# Antibody Fv variants against an Agrococcus DUF2470 domain-containing protein

Target, a DUF2470 domain-containing protein from Agrococcus: MTFRYTDDVIEAVVHHMNGDHGDDQLAIVREHARPDAASATLVTLGADGLGFDVEVPEGPELVTERVTVAWPMPIAERADIRRAVVALMPRENTD

Starting Fv, with heavy (HC) and light (LC) chains each numbered sequentially: VH: QVQLVQSGAEVKKPGSSVKVSCKASGGSFSSKIFHWVRQAPGQGLEWIGRIDPLLEAINYNQKFKGRATITADKSTSTAYMELSSLRSEDTAVYYCARPESDGTQIFAYWGQGTLVTVSS VL: QIQLTQSPSSLSASVGDRVTITCSASSSSNNLYWYQQKPGKAPKAWIYYISNLQSGVPSRFSGSGSGTDYTLTISSLQPEDFATYYCQQIYLRLATFGGGTKVEIK

Folding the sequences together gives this model.
């Protein structure tokens, strides 16, 4: 209720993450939700966290499952979204 | 059309620093990833690091941590790479490069290169 | 960090020859790329995701591999293929280039 997830914010984050961070998204999903995921595509975000479409094994086939990865911190402003996304990424980052 | 235009060649003394700029045009700057790569004369390509201006996140090749500083200025659409404590072996052409941002990470666009010569 | 070993470091071949360049990685990833570089020029993106040709790359080029071993093949070498070829792997925001393979045409 305190932070509004507008369409513009959602579209910008989804586009950037899918365009440049595909391997990071798969690692996030494997760490936090589905260790057996074969792929992860960001489709939305909201108060509950990052919403992914994820391909997972079901017998000999892959099926798509919607997976939500919760925010690791409160989201009160737009800058918190980038901090939260960076915090979820595997720790190869050093500033 | 995407263009990456780098600053001009520099001649530097050992122990000094150099800051190379890379001005981007032809699309949104802040949603793009910018890489720095160098190539010493007659040698191979060496990755220095990258910046994600949207996430404000930077990653370095371990070899350059403590000497390289990568920054970006969104207001001028310019990425920077600064290398300190220069040595003669830092003589190289320095490139900025950028992926297409379409799910692939291959460096589709390259600047023209900046020759940095460290002598004496 | 990822280590990439390219071989050979250089080769000479005749027009029409089949040329194969190898790249061995210390870890597996689909984020394996190839670049072509001619003297005095910036590198050009050539092959992405192991086997997909960039737009404008002639069909005589191909890429293959799995696990940690990758190849770039030129099926029938042409004079314009004189260049140095680099493999690259990207793993979780960190990039590494191979040492390069210089292809000389005789």
């Amino acid at each position: 209720m305190t932070f509004r997830y507008t369409d513009d914010v959602i579209e910008a984050v989804v586009h950037h993450m899918n365009g440049d961070h595909g391997d990071d998204q798969l690692a996030i999903v494997r760490e936090h939700a589905r260790p057996d995921a074969a792929s992860a595509t960001l489709v939305t975000l909201g108060a509950d966290g990052l919403g992914f479409d994820v391909e997972v094994p079901e017998g000999p086939e892959l099926v798509t499952e919607r997976v939500t990865v919760a925010w690791p911190m409160p989201i009160a402003e737009r800058a918190d979204i980038r901090r939260a996304v960076v915090a979820l990424m595997p720790r190869e980052n050093t500033d | 059309q995407v263009q990456l235009v780098q600053s001009g060649a520099e001649v530097k003394k050992p122990g000094s620093s150099v800051k190379v700029s890379c001005k981007a045009s032809g699309g949104s700057f802040s949603s793009k990833i910018f890489h720095w790569v160098r190539q010493a004369p007659g040698q191979g390509l060496e990755w220095i690091g990258r910046i994600d201006p949207l996430l404000e996140a930077i990653n370095y090749n371990q070899k350059f941590k403590g000497r390289a500083t990568i920054t970006a200025d969104k207001s001028t659409s310019t990425a920077y790479m600064e290398l300190s404590s220069l040595r003669s072996e830092d003589t190289a052409v320095y490139y900025c490069a950028r992926p297409e941002s379409d799910g692939t990470q291959i460096f589709a666009y390259w600047g023209q290169g900046t020759l940095v010569t460290v002598s004496s | 960090q990822i280590q990439l070993t390219q071989s050979p470091s250089s080769l000479s071949a005749s027009v029409g020859d089949r040329v194969t360049i190898t790249c061995s990685a210390s870890s597996s990833s689909n984020n394996l790329y190839w670049y072509q570089q001619k003297p005095g020029k910036a590198p050009k993106a050539w092959i992405y995701y192991i086997s997909n040709l960039q737009s404008g790359v002639p069909s005589r080029f191909s890429g293959s591999g799995s696990g940690t071993d990758y190849t770039l093949t030129i099926s029938s070498l042409q004079p314009e293929d004189f260049a140095t070829y680099y493999c690259q792997q990207i793993y979780l925001r960190l990039a590494t280039f191979g040492g390069g393979t210089k292809v000389e045409i005789k």

All structures and mutation effects described here are computational predictions, not measurements.

## CDR-H3 and neighbouring loops

Variant 1 carries HC P99→E, replacing a proline that grazes target D20. Predicted binding is greatly reduced, and the complex cannot be modelled reliably. A carboxylate may repel D20, and losing proline may loosen the loop.

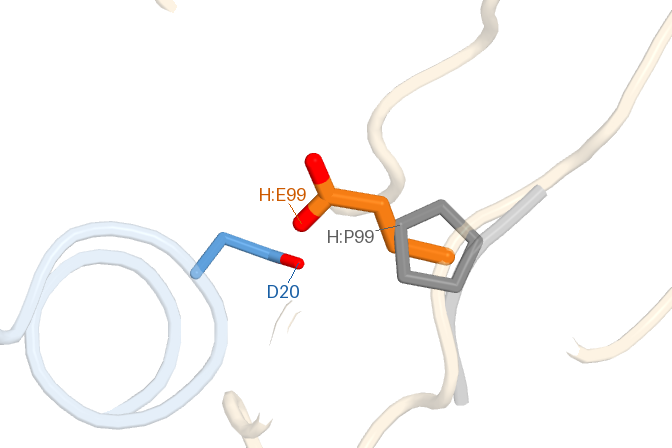
HC P99→E overlaid on the earlier pose near target D20, with the old side chain gray, the new one orange and target residues blue. Here and below, any dashes link polar atoms that lie close in one sampled model; some don't hold up in repeat predictions, and the text doesn't count them.

Variant 2 combines HC R50→L/HC Q105→H/LC R93→K. HC R50 lightly touches target H21, and HC Q105 brushes target D20 and D23. LC R93 forms a salt bridge with target D24, lies against M89 and hydrogen-bonds to the P90 backbone. Predicted binding falls sharply, leaving no dependable pose. Removing two arginines near an acidic surface may be responsible, but the mutations are not separated.

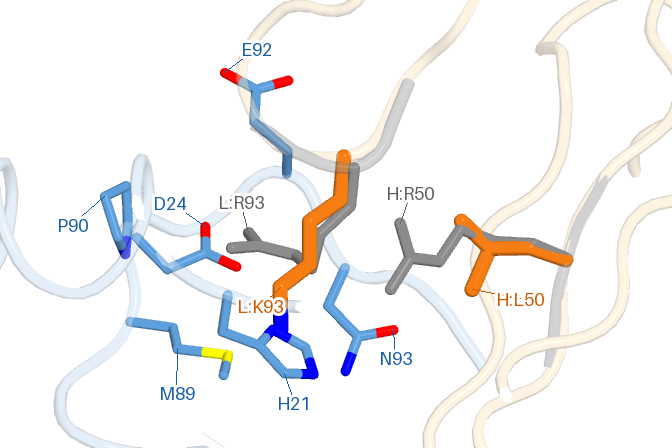
LC R93→K/HC R50→L overlaid on the earlier pose, with target H21, D24, M89 and P90.

In variant 3, HC S101→L replaces a serine that hydrogen-bonds to target D20. The result is a large reduction in predicted binding, with the Fv's placement uncertain. Leucine lacks the hydroxyl and is perhaps too bulky for this polar spot.

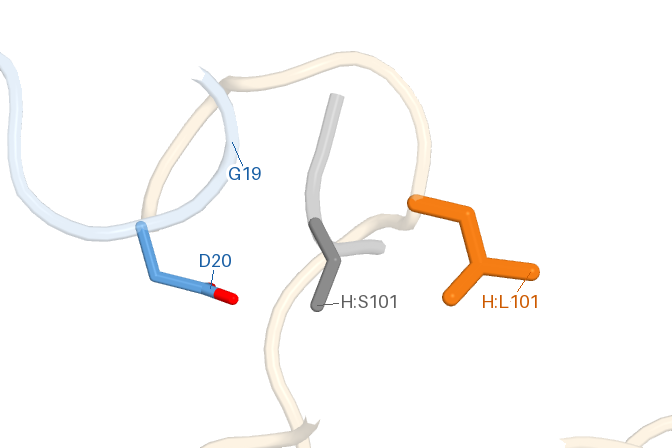
HC S101→L overlaid on the earlier pose, with target G19 and D20.

Variant 4 makes HC L54→Q in CDR-H2, where leucine rests against target H16. Predicted binding is strongly reduced, and no trustworthy arrangement emerges. A polar amide probably covers the histidine ring less favorably than a hydrocarbon does.

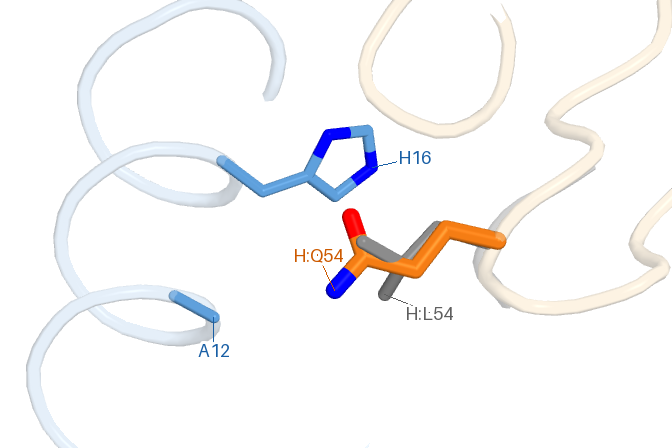
HC L54→Q overlaid on the earlier pose, with target A12 and H16.

Variant 5 introduces HC Q105→R at the glutamine that skims target D20 and D23. Predicted binding improves, and this variant replaces the starting design as the running best. The arginine forms salt bridges with both aspartates and hydrogen-bonds to the D20 backbone. Elsewhere, HC R50 gains a salt bridge to target D20 and LC L92 meets target D24, while HC S101 loses its hydrogen bond. A long, cationic side chain appears well matched to the paired acids.

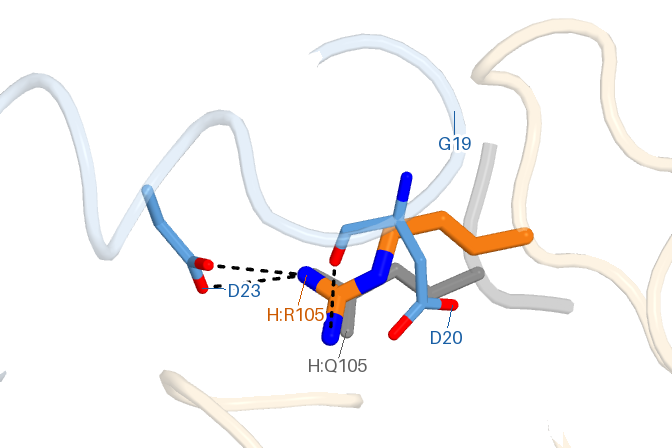
HC Q105→R with target G19, D20 and D23.

Variant 6 carries HC I33→N/HC I58→N/LC Y91→H. HC I33 sits against target D20, HC I58 has no consistent contact, and LC Y91 just reaches target D23. Predicted binding is reduced. HC N33 hydrogen-bonds to D20, but that aspartate loses its salt bridge with HC R105 and now lies near the like-charged HC D52. Poorer charge pairing may outweigh the added bond, although no single mutation can be blamed.

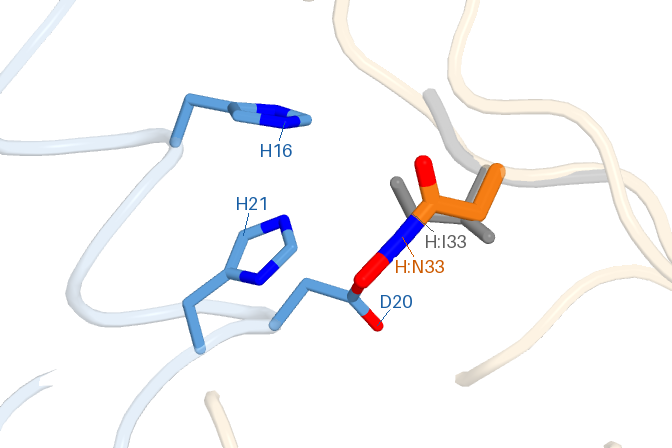
HC I33→N with target H16, D20 and H21.

Variant 7 combines HC I58→R/LC L92→D/LC R93→N. HC I58 makes no steady contact, whereas LC L92 touches target D23, D24 and P90, and LC R93 engages target H21, D24, M89 and P90. Predicted binding drops steeply, without a reliable model of the complex. The LC mutations add an acid and remove a positive charge beside two target aspartates, plausibly causing repulsion.

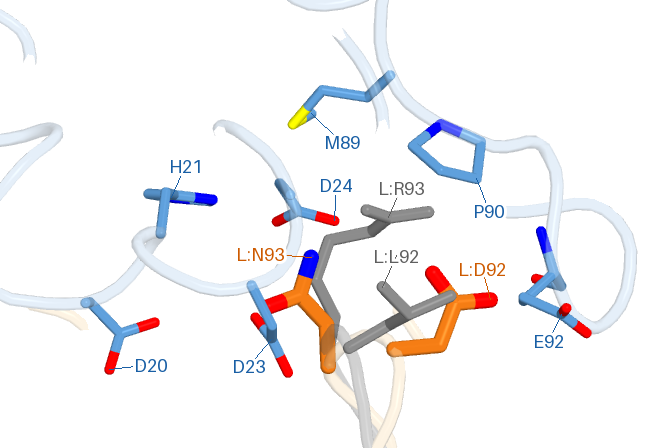
LC L92→D/LC R93→N overlaid on the earlier pose, with target D23, D24, M89 and P90.

## CDR-H2 and CDR-H1

Variant 8 makes HC L54→F at the leucine contacting target H16. Predicted binding is improved, and the mutation joins HC R105 in the running best. Phenylalanine keeps the H16 contact and extends to target A12 and V13, suggesting that its broad ring buries more of this helix face.

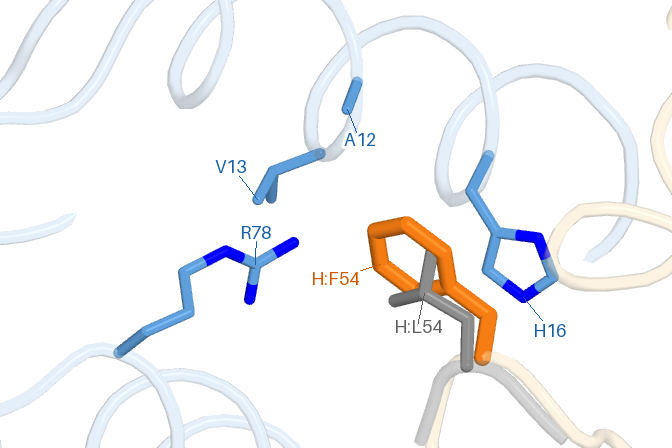
HC L54→F with target A12, V13, H16 and R78.

In variant 9, HC I58→T alters a residue with no stable target partner. Predicted binding is essentially unchanged, so the mutation is not kept. Threonine likewise stays disengaged, which probably explains the tolerance, although HC L55 picks up a contact with target V86.

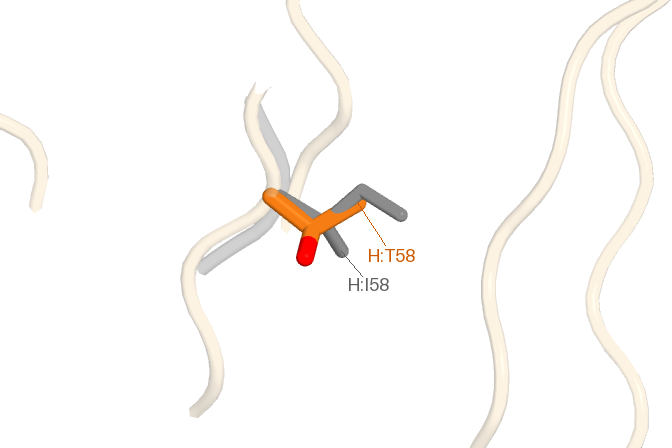
HC I58→T, with no target residue near enough to be drawn.

Variant 10 carries HC S31→T, at a serine in marginal contact with target H16. Predicted binding stays about level, and serine is retained. Threonine hydrogen-bonds to H16 through its backbone, as serine does in the starting design, so the extra methyl group seems to add little.

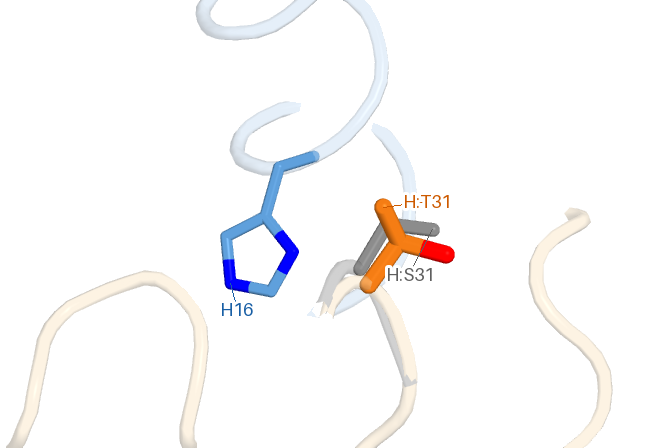
HC S31→T with target H16.

Variant 11 changes the same serine beside target H16 through HC S31→E. There is no appreciable shift in predicted binding, and the running best stands. Glutamate finds no lasting contact, suggesting that this side chain contributes little.

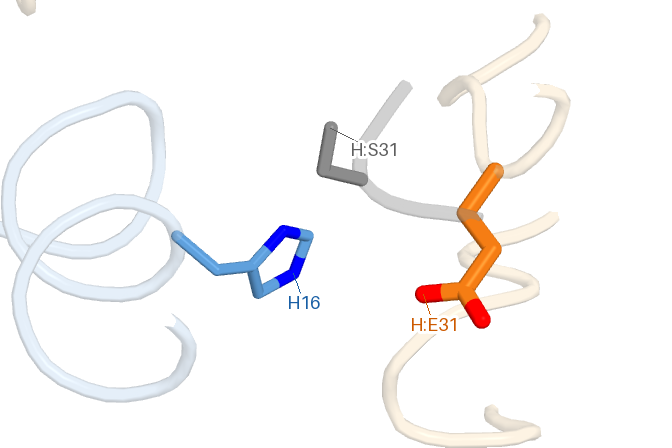
HC S31→E with target H16.

Variant 12 combines HC F34→Y/HC A57→M/HC T104→S, at positions that all lack steady target contacts. Predicted binding improves, and all three mutations pass into the running best. HC M57 now lies against target V86 and M89, and LC N31 regains its initial hydrogen bond to target D23. HC Y34 and HC S104 remain disengaged. Methionine reaching a hydrophobic patch is the simplest explanation, but no variant isolates it.

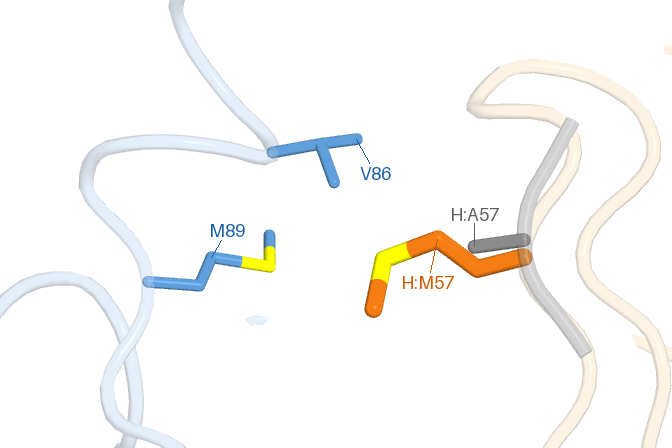
HC A57→M with target V86 and M89.

## CDR-L3 and the HC loops

Variant 13 introduces LC L94→H where leucine leans on target E92. Predicted binding is effectively the same, and leucine stays. Histidine preserves the contact and adds a hydrogen bond to E92, whose benefit may be offset by the cost of displacing water from polar groups.

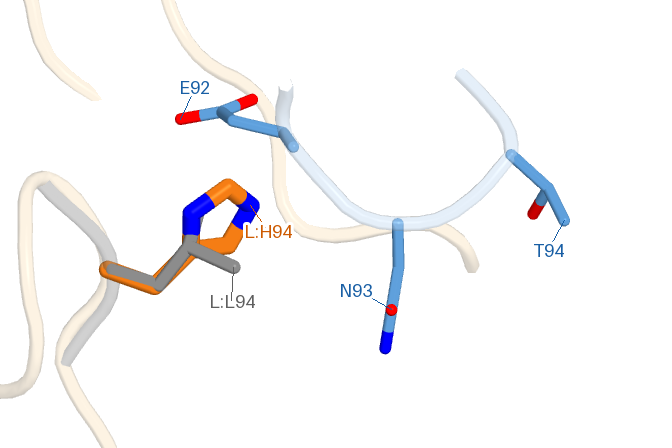
LC L94→H with target E92, N93 and T94.

In variant 14, HC F54→V replaces the ring spanning target A12, V13 and H16. The mutation reduces predicted binding. Valine reaches only H16, and the backbone hydrogen bond from HC S31 to that histidine disappears. Hydrophobicity alone therefore seems insufficient here; reach also appears to matter.

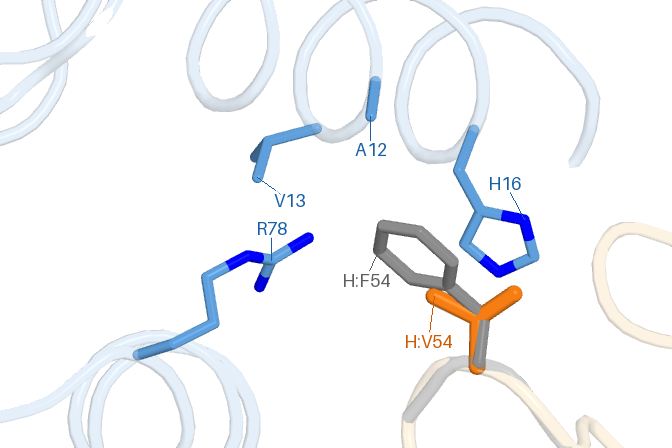
HC F54→V with target A12, V13, H16 and R78.

Variant 15 carries HC R50→D/HC L55→V/LC R93→K. HC R50 pairs with target D20, HC L55 nestles among target H16, M17, H21, V85 and M89, and LC R93 forms salt bridges with target D24 and E92. Predicted binding is severely reduced, and the pose becomes uncertain. Charge reversal beside D20, a shorter hydrophobic side chain and loss of arginine's hydrogen-bonding geometry could each contribute.

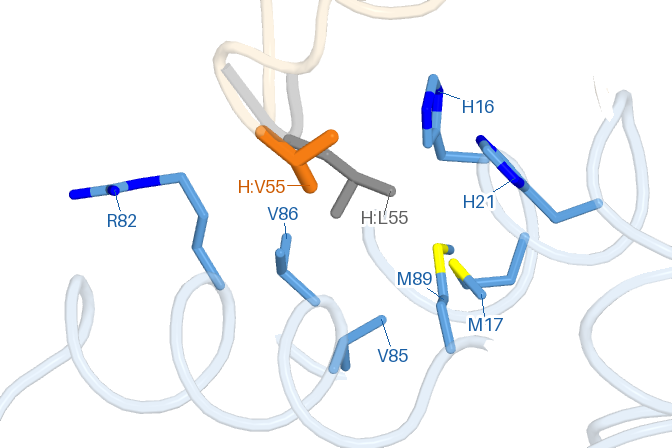
HC L55→V overlaid on the earlier pose, with target H16, M17, H21, V85 and M89.

Variant 16 makes HC S101→T, at a serine that now only brushes target H15 and G19. Predicted binding holds roughly steady, and the mutation is not adopted. Threonine makes the same faint contacts, consistent with tolerance for a small hydroxyl-bearing residue.

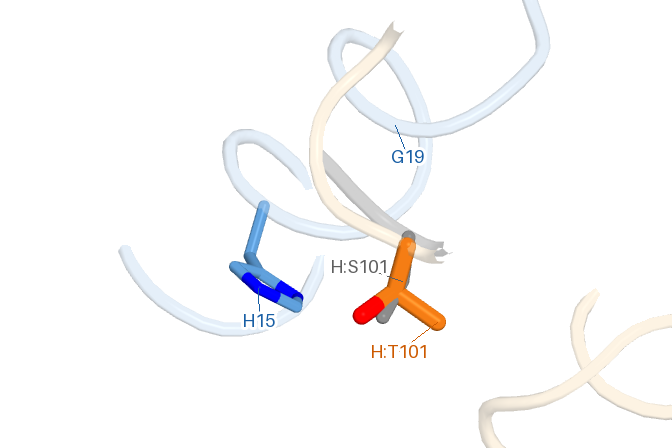
HC S101→T with target H15 and G19.

## The complete interface

The overall best is variant 12, which carries HC F34→Y/L54→F/A57→M/T104→S/Q105→R and the original LC. Its predicted binding is greatly improved over the start, and its interface is modelled with confidence.

Final Fv: VH: QVQLVQSGAEVKKPGSSVKVSCKASGGSFSSKIYHWVRQAPGQGLEWIGRIDPFLEMINYNQKFKGRATITADKSTSTAYMELSSLRSEDTAVYYCARPESDGSRIFAYWGQGTLVTVSS VL: QIQLTQSPSSLSASVGDRVTITCSASSSSNNLYWYQQKPGKAPKAWIYYISNLQSGVPSRFSGSGSGTDYTLTISSLQPEDFATYYCQQIYLRLATFGGGTKVEIK

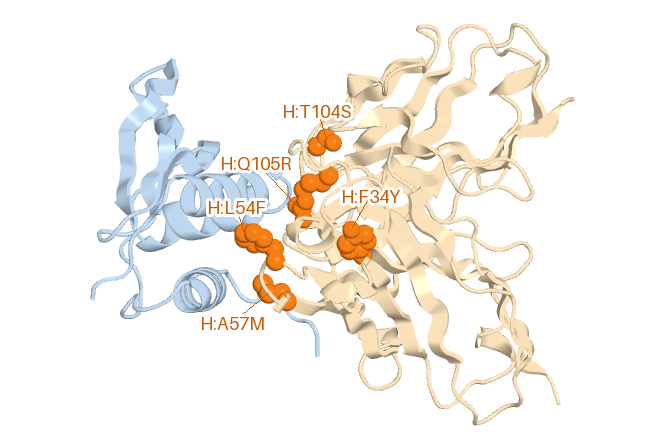
The whole final complex, with the target pale blue, the Fv pale orange and side chains that differ from the start as orange spheres.

The predictions favor arginines facing the target's acids: HC R105 at D20 and D23, HC R50 at D20, and LC R93 at D24 and E92. Only HC R105 is tested alone. They also favor sizeable hydrophobic side chains in CDR-H2, with an aromatic HC F54 over target A12, V13 and H16, HC L55 against target M17 and V85, and probably HC M57 on target V86 and M89. Polar contacts complete the modelled site, including HC D52 with target H16 and H21, and HC E56 with target R82.

HC positions 31 and 58 and LC position 94 tolerate the single mutations tried, without predicted gain. The predictions disfavor glutamine or valine at HC 54, glutamate at HC 99 and, in the starting design, leucine at HC 101. The combined variants also caution against replacing HC R50 or LC R93, or adding negative charge near target D20, D23 and D24.